A minibinder against an AraC effector-binding domain

The binder covers a broad face of an AraC effector-binding domain-containing protein: a stretch of strands with both polar and hydrophobic side chains, an aromatic-rich helix beside it, and loops around the rim. Nothing here rests on a binding measurement; every structure and effect is a prediction.

Target sequence: MKYRIVKKRPFSIVGFKKQVPVVTEGTNPEIEAMRELLTDEVMEDLSNLADTEPFGIISVSQATTNELDEPMIDHYLGVAVSSGQTKSYDVLPVERTDWAVFEAVGQFPESLESLWHEIFTEWLPNADYVINEAIPLLWNAEDYTADTKNPVCEVWIPVTPK

Starting binder, 93 residues: GSSSAWLIFVIFQLFQIFLRFQTRKGSDEERRRDVKFLIRALQAVRDNEREDPRAREVVIAFAESIIEKMKDDGEDEEDIDRVEDLLEEVKNR

The predicted pose of the binder on its target:
């Protein structure tokens, strides 16, 4: 199984945060609505702020609860910024850590589902790294008008050396 | 995406929950929040007729691992029983 190790200084995910419900079929309409916030103007702002890996639009999801103690997801959608420049966007700080970076090539979501299966069944049991559970997983999925290229999605797993 | 796209977001969360249980990190409040999410995820898989079998298999495996750790750590028996019952429903579809 191919992967690479990336050493990262602290950075932030800069963009949008929204608490969304857990859905049981299809796509999450609240997450799809978040993607609509990425207008051409916002994308230009974010592309000017983006200055470090992971490149592109990055997703983060964290388990949470609402005011009624019901399970929810805090979902982030943004770009990686190391400069400290955030303008008025929502910000998720990411602490210094190393990352194991895995690549899925092919149609979303099937390529990412297959990658997760391999990570759990093949990589995790034999990993030479300790996973840093205090730092959330990241992934970037190309949501392009992809009329040309093999879609590439990366999964970033925070790690420390054993 | 496809009818299984919702599961990717759930799987990312279950992986992080699994890690927190494996490392014994987190407050009692965080662990209770994690258990509630696991229950919701199992209910979602139980009630969904069209999930990708491979993604479903991953959810089952995370749930089994988390339950084993809950037992080892002496978590609330009512929570353990509830998660086990849901997991059996999912497995028996």
């Amino acid at each position: 199984m191919k992967y690479r190790i990336v050493k990262k200084r602290p950075f932030s995910i800069v963009g949008f945060k929204k608490q969304v419900p857990v859905v049981t079929e299809g796509t999450n309409p609240e997450i799809e609505a978040m993607r609509e916030l990425l207008t051409d103007e916002v994308m230009e702002d974010l592309s000017n702020l983006a200055d470090t890996e992971p490149f592109g639009i990055i997703s983060v999801s964290q388990a949470t609860t609402n005011e009624l103690d019901e399970p929810m997801i805090d979902h982030y959608l943004g770009v990686a910024v190391s400069s400290g420049q955030t303008k008025s966007y929502d910000v998720l700080p990411v602490e210094r850590t190393d990352w194991a970076v895995f690549e899925a090539v092919g149609q979303f979501p099937e390529s990412l589902e297959s990658l997760w299966h391999e990570i759990f069944t093949e990589w995790l049991p034999n990993a030479d790294y300790v996973i840093n559970e205090a730092i959330p997983l990241l992934w970037n999925a190309e949501d392009y008008t992809a009329d040309t290229k093999n879609p590439v999605c990366e999964v970033w797993i925070p790690v420390t050396p054993k | 995406g496809s009818s299984s796209a919702w599961l990717i977001f759930v799987i990312f969360q279950l992986f992080q929950i699994f890690l927190r249980f494996q490392t014994r990190k987190g407050s009692d409040e965080e662990r209770r929040r994690d258990v509630k999410f696991l229950i919701r995820a199992l209910q979602a898989v139980r009630d969904n007729e069209r999930e990708d079998p491979r993604a479903r298999e991953v959810v089952i495996a995370f749930a089994e691992s988390i339950i084993e750790k809950m037992k080892d750590d002496g978590e609330d028996e009512e929570d353990i029983d509830r998660v086990e019952d849901l997991l059996e429903e999912v497995k028996n579809r």

The binder's first helix makes most of the contacts. Its second reaches the target's strands and the loop around T24, and its third lies against target H117 and F120. Each design swaps a few binder residues and is compared with the parent, the best design so far.

Design 1. R20->S + F62->S is expected to hurt badly. In the parent, F62 on helix 3 rests against target F120, while R20 on helix 1 has no steady partner. The model cannot confidently place the variant. Trading an aromatic contact for a small hydroxyl is a plausible cause, though the swaps are not separated.

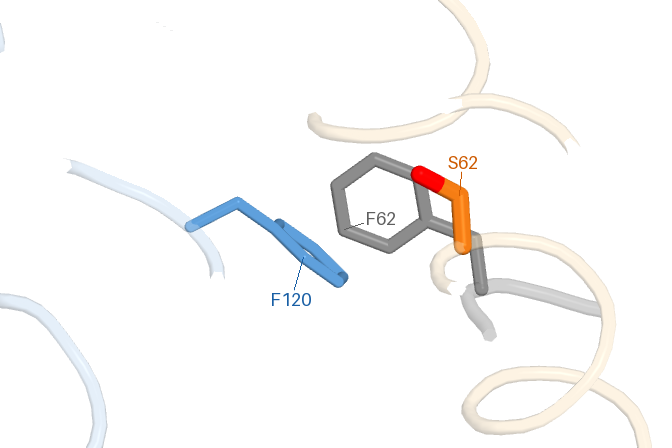
F62->S beside target F120, with the old side chain gray, the new one orange and target residues blue. Dashes in these pictures mark polar contacts in a single prediction; the discussion ignores those that don't recur across predictions.

Design 2. With F12->V + Q16->I, the binder is predicted to bind more weakly, and its position becomes uncertain. Both sites are on helix 1. F12 sits among target W116, L137, W139 and V155, and Q16 hydrogen-bonds to the backbone of target S61. Valine has less reach and isoleucine cannot form that bond, so either could contribute.

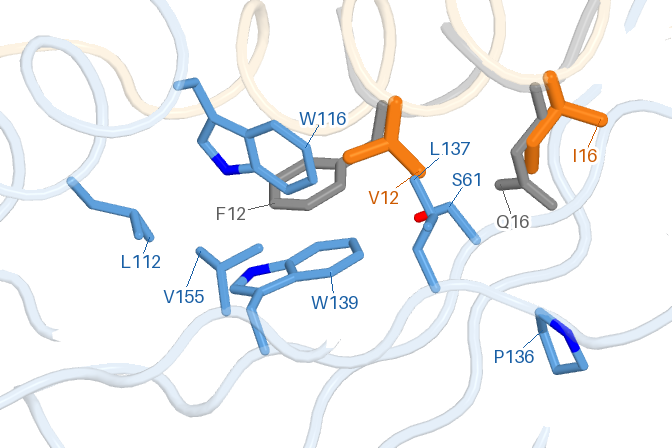
F12->V + Q16->I among target S61, W116, L137, W139 and V155.

Design 3. R54->L + E57->L is inferior by the score and yields no reliable complex. On helix 3, R54 lies against target H117, which E57 only grazes. Two leucines may be a poor match for this polar edge of the target helix.

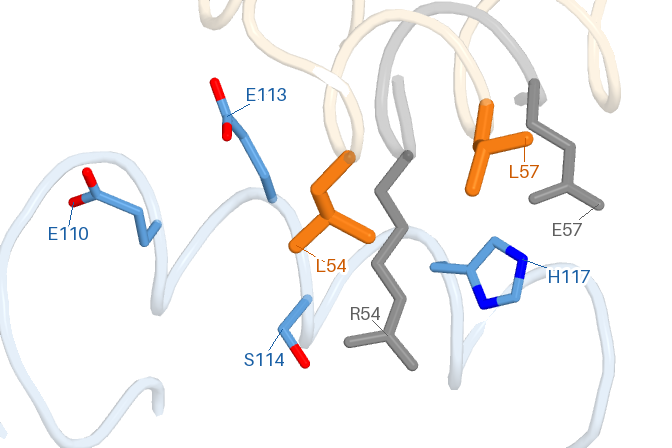
R54->L + E57->L near target E110, E113, S114 and H117.

Design 4. R20->Y + E57->N makes the binder far less likely to bind, by the model, which finds no convincing placement. Neither original residue has a firm hold on the target, so the contacts do not explain the loss.

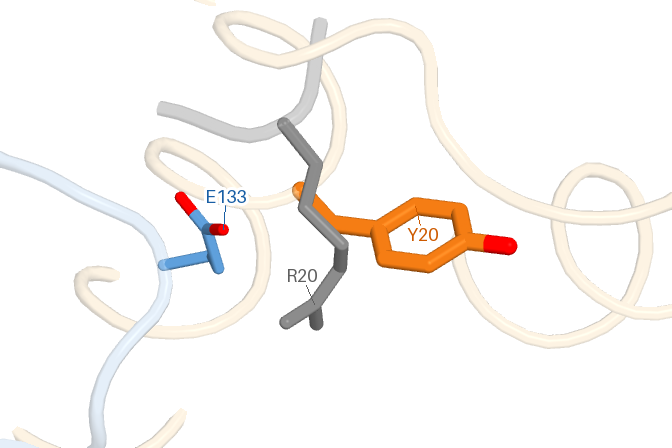
R20->Y near target E133.

Design 5. F12->L + R20->M is predicted to diminish binding sharply, again without a dependable complex. Leucine keeps position 12 hydrophobic but changes the shape presented to target W116 and W139. All three designs that replace R20 have fared very poorly, hinting at a role in the binder's fold or charge balance, but each carries a second swap.

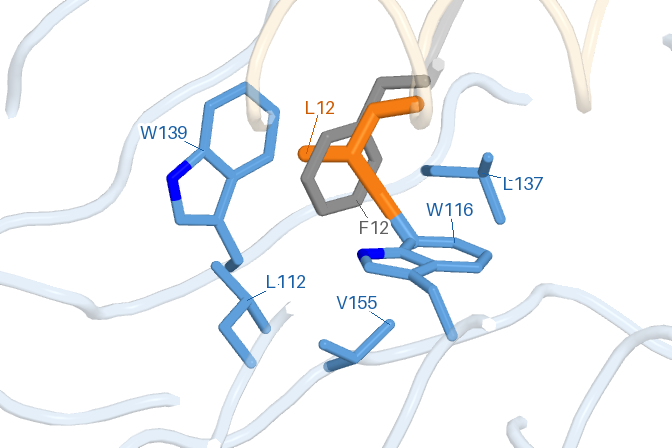
F12->L among target L112, W116, L137, W139 and V155.

Design 6. Q13->F + F15->I is expected to hurt a great deal, and the binder has no clear placement. Q13 hydrogen-bonds to the backbone of target S61 and A63, where a phenyl ring may be too bulky. F15 nestles among target W116, I131, L137 and I157, a hydrophobic pocket that isoleucine would probably fill less well.

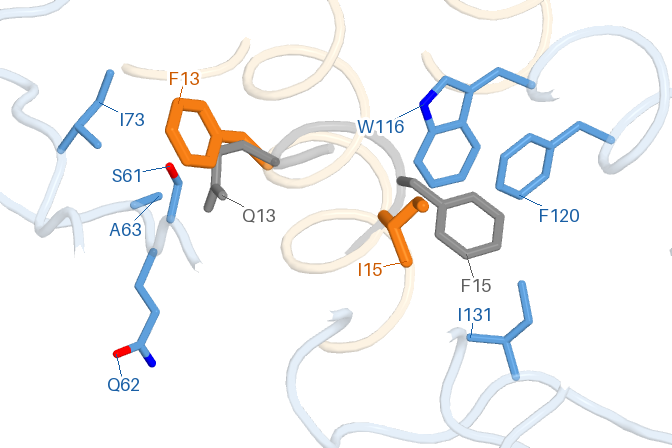
Q13->F + F15->I near target S61, A63, W116 and I131.

Design 7. By the score, F12->Y + A44->I is far inferior, with no trustworthy binding position. Tyrosine lengthens the ring next to target W139, and isoleucine adds a branched side chain where A44, on helix 2, meets target T24. Crowding at either site is possible.

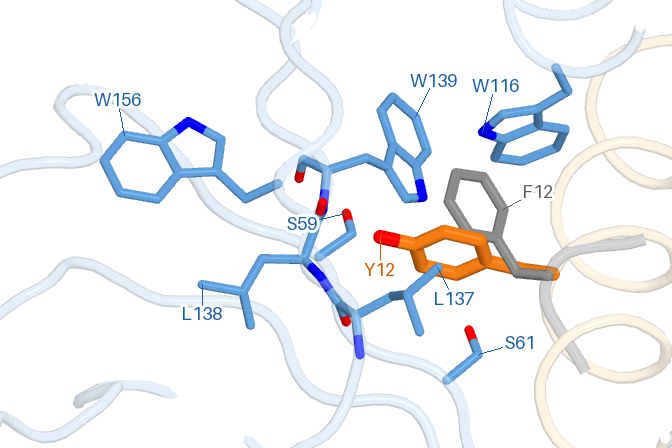
F12->Y near target S61, W116, L137 and W139.

Design 8. F9->W + R33->T leaves predicted binding about the same, so the starting design remains the parent. On helix 1, W9 meets target I31, H75 and W139 just as F9 does. On helix 2, T33 keeps the contact with target T64 and adds T65, while binder R40 loses its hydrogen bond to the backbone of target V22. The larger ring finds no new partners.

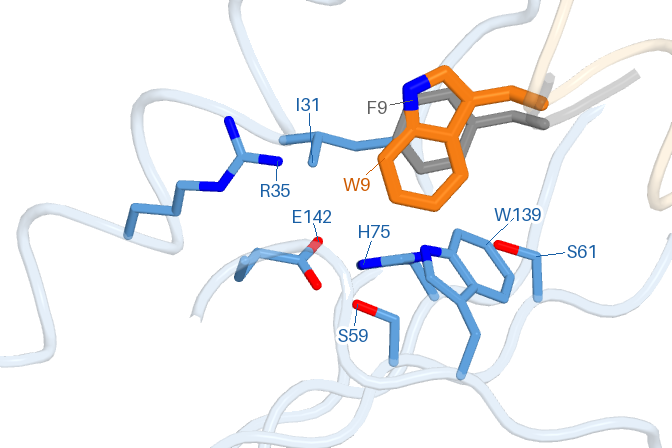
F9->W near target I31, H75 and W139.

Design 9. F9->I + L19->M is predicted to bind more tightly and becomes the parent. I9 keeps target I31 and exchanges H75 and W139 for I73, pairing aliphatic side chains. Farther along helix 1, M19 retains target I131 and also reaches E133, and binder E57 gains a hydrogen bond to target H117. Position 9 apparently needs no ring, although the credit belongs to the pair.

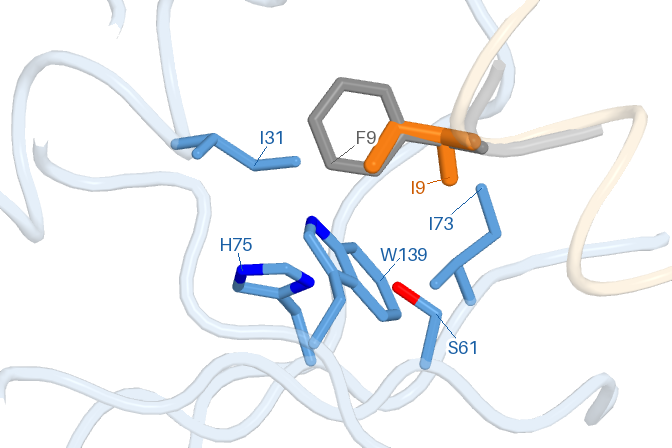
F9->I among target I31, I73, H75 and W139.

Design 10. W6->Y + T23->R + D34->F is much less likely to bind, by the model, and cannot be placed with confidence. In the parent, W6 on helix 1 spreads across the target loop from V23 to G26, making two hydrogen bonds to its backbone. Binder T23 touches target E133, and D34 just brushes target A63. A smaller ring may support that loop less well, but three swaps obscure the cause.

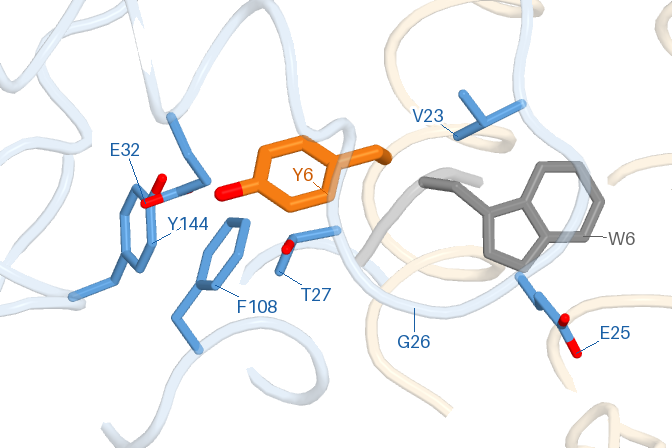
W6->Y near target V23, E25, G26 and F108, with the variant laid onto the parent's pose.

Design 11. F12->E + D47->N is predicted to boost binding, and both swaps are carried forward. E12 gives up target W116 and V155, keeps L137, and hydrogen-bonds to W139. A carboxylate can accept a bond from the indole NH, which suggests this apparently hydrophobic site rewards a well-placed polar group. On helix 2, N47 bonds to the backbone of target T24, where D47 had no steady contact. Binder W6 trades target T24 for V22, N28 and I73, while binder S4 and A5 lose contacts with target E113 and F108. Either new hydrogen bond could underlie the gain.

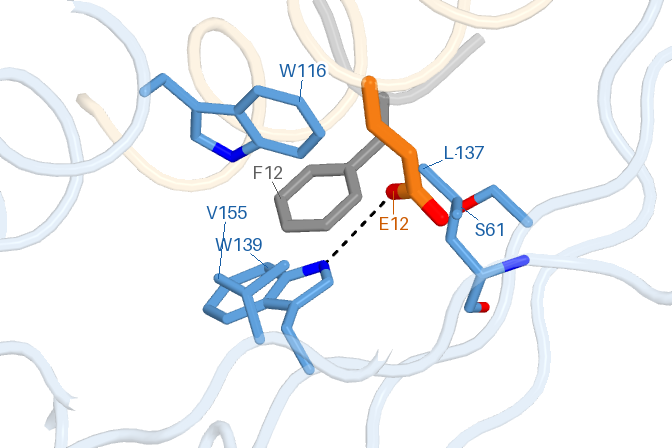
F12->E among target S61, W116, L137, W139 and V155.

Design 12. With F15->H + N48->Q, the binder is predicted to bind far more weakly and has no well-defined position. F15 is surrounded by target W116, L124, I131, L137 and I157, probably an unfavorable home for a polar imidazole. Loop residue N48 touches target G26, so lengthening it may also matter.

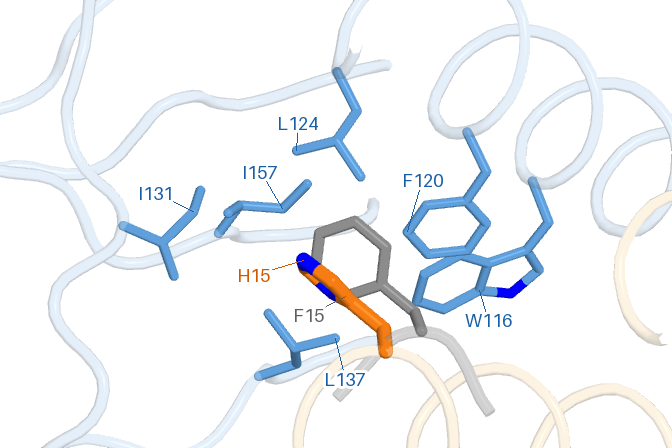
F15->H among target W116, L124, I131, L137 and I157.

Design 13. Q13->V + K25->N + S65->H is expected to help, giving a new parent. V13 sits against target S61 and A63 but cannot make glutamine's hydrogen bond to the S61 backbone; binder E12 now bonds to that backbone instead. Compact valine may leave room for this in a way the phenylalanine of design 6 would not. Two glancing contacts also firm up: N25, in a binder loop, hydrogen-bonds to target E133, and H65 on helix 3 leans on target F120. Binder F15 adds target I119, while binder E57 loses its bond to H117. No one swap can be singled out.

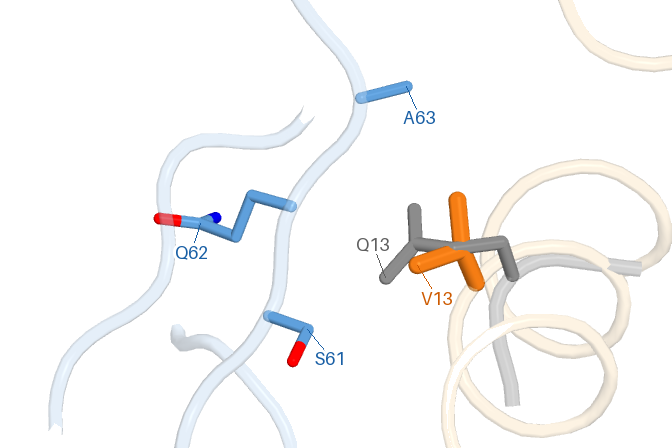
Q13->V against target S61, Q62 and A63.

Design 14. I17->W + R33->S is far inferior by the score. R33 lies along target A63, T64 and T65, whereas serine scarcely reaches the last two. Binder F18 and R54 lose target F120 and E113 respectively, though E57 regains its bond to H117. Position 17 has no steady target contact before or after. Since a short side chain at 33 was tolerated in design 8, tryptophan may be disturbing the binder's own packing, but that is unproven.

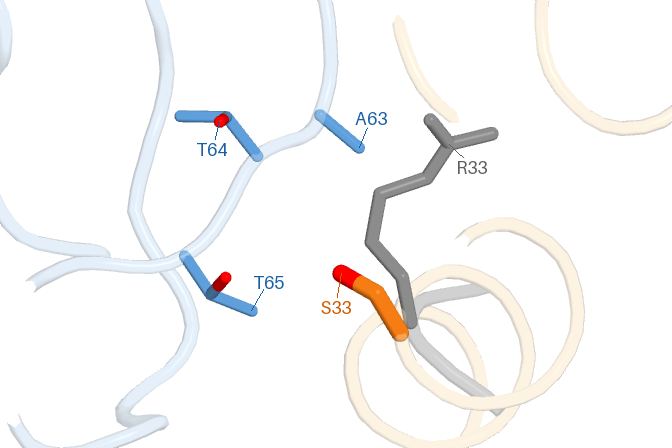
R33->S beside target A63, T64 and T65.

Design 15. E12->D + E57->Q makes little difference to predicted binding, and the parent stays. D12 still touches target L137 and hydrogen-bonds to W139, but no longer reaches S61. Q57 drops a marginal contact with target H117. The bond to W139, shared by both acids, looks like the more important one.

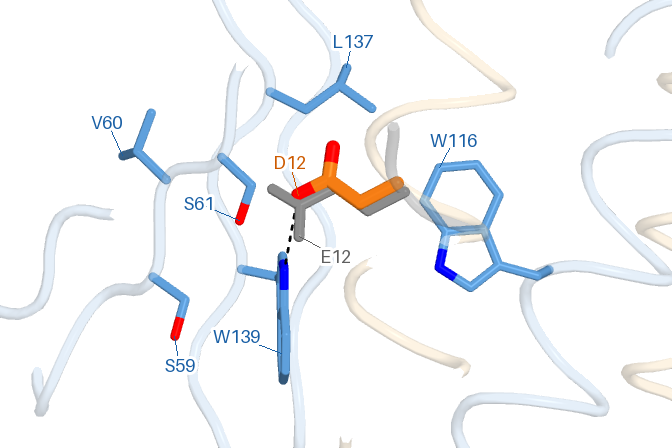
E12->D near target S61, L137 and W139.

Design 16. Q16->S + A44->Q is about as likely to bind as the parent, by the model, and is not kept. S16 loses the hydrogen bond to target S61 and most of its contact with L137. Q44 keeps target T24, adds E25 and bonds to the G26 backbone, while binder S3 and E12 pick up target T27 and W116. Gains and losses may cancel.

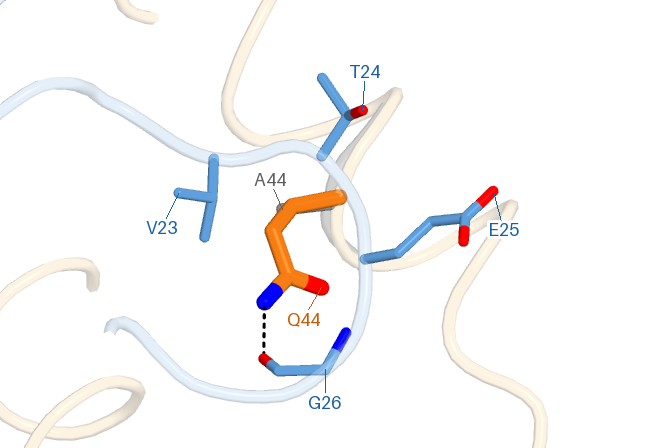
A44->Q beside target V23, T24, E25 and G26.

The best overall is design 13, carrying F9->I + F12->E + Q13->V + L19->M + K25->N + D47->N + S65->H. It is predicted to bind far more tightly than the starting binder, with a confidently modelled interface.

Final sequence: GSSSAWLIIVIEVLFQIFMRFQTRNGSDEERRRDVKFLIRALQAVRNNEREDPRAREVVIAFAEHIIEKMKDDGEDEEDIDRVEDLLEEVKNR

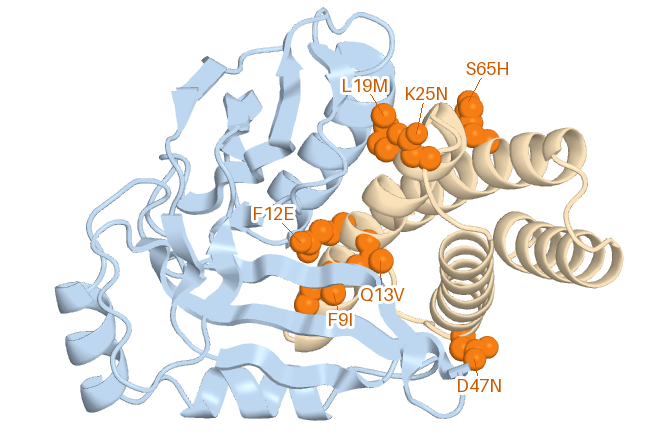
The final complex, with the target pale blue, the binder pale orange and side chains that differ from the start as orange spheres.

The predictions favor a first helix that mixes hydrophobic anchors with a well-placed acid. Binder W6 covers the target's V22 and I31 region, and F15 fills the pocket beside target W116. Between them, the best design has isoleucine at 9, an acid at 12 bonding to target W139, and compact valine at 13. Around the rim, the predictions favor asparagines at 25 and 47 for hydrogen bonds to target E133 and T24, methionine at 19 against target I131, and rings at 62 and 65 against target F120.

They disfavor designs that replace W6, F15, R20 or F62, put valine, leucine or tyrosine at 12, add a large ring at 13 or 17, or place leucines beside target H117. Because every swap comes with at least one other, these preferences are firmer for the combinations than for any single residue.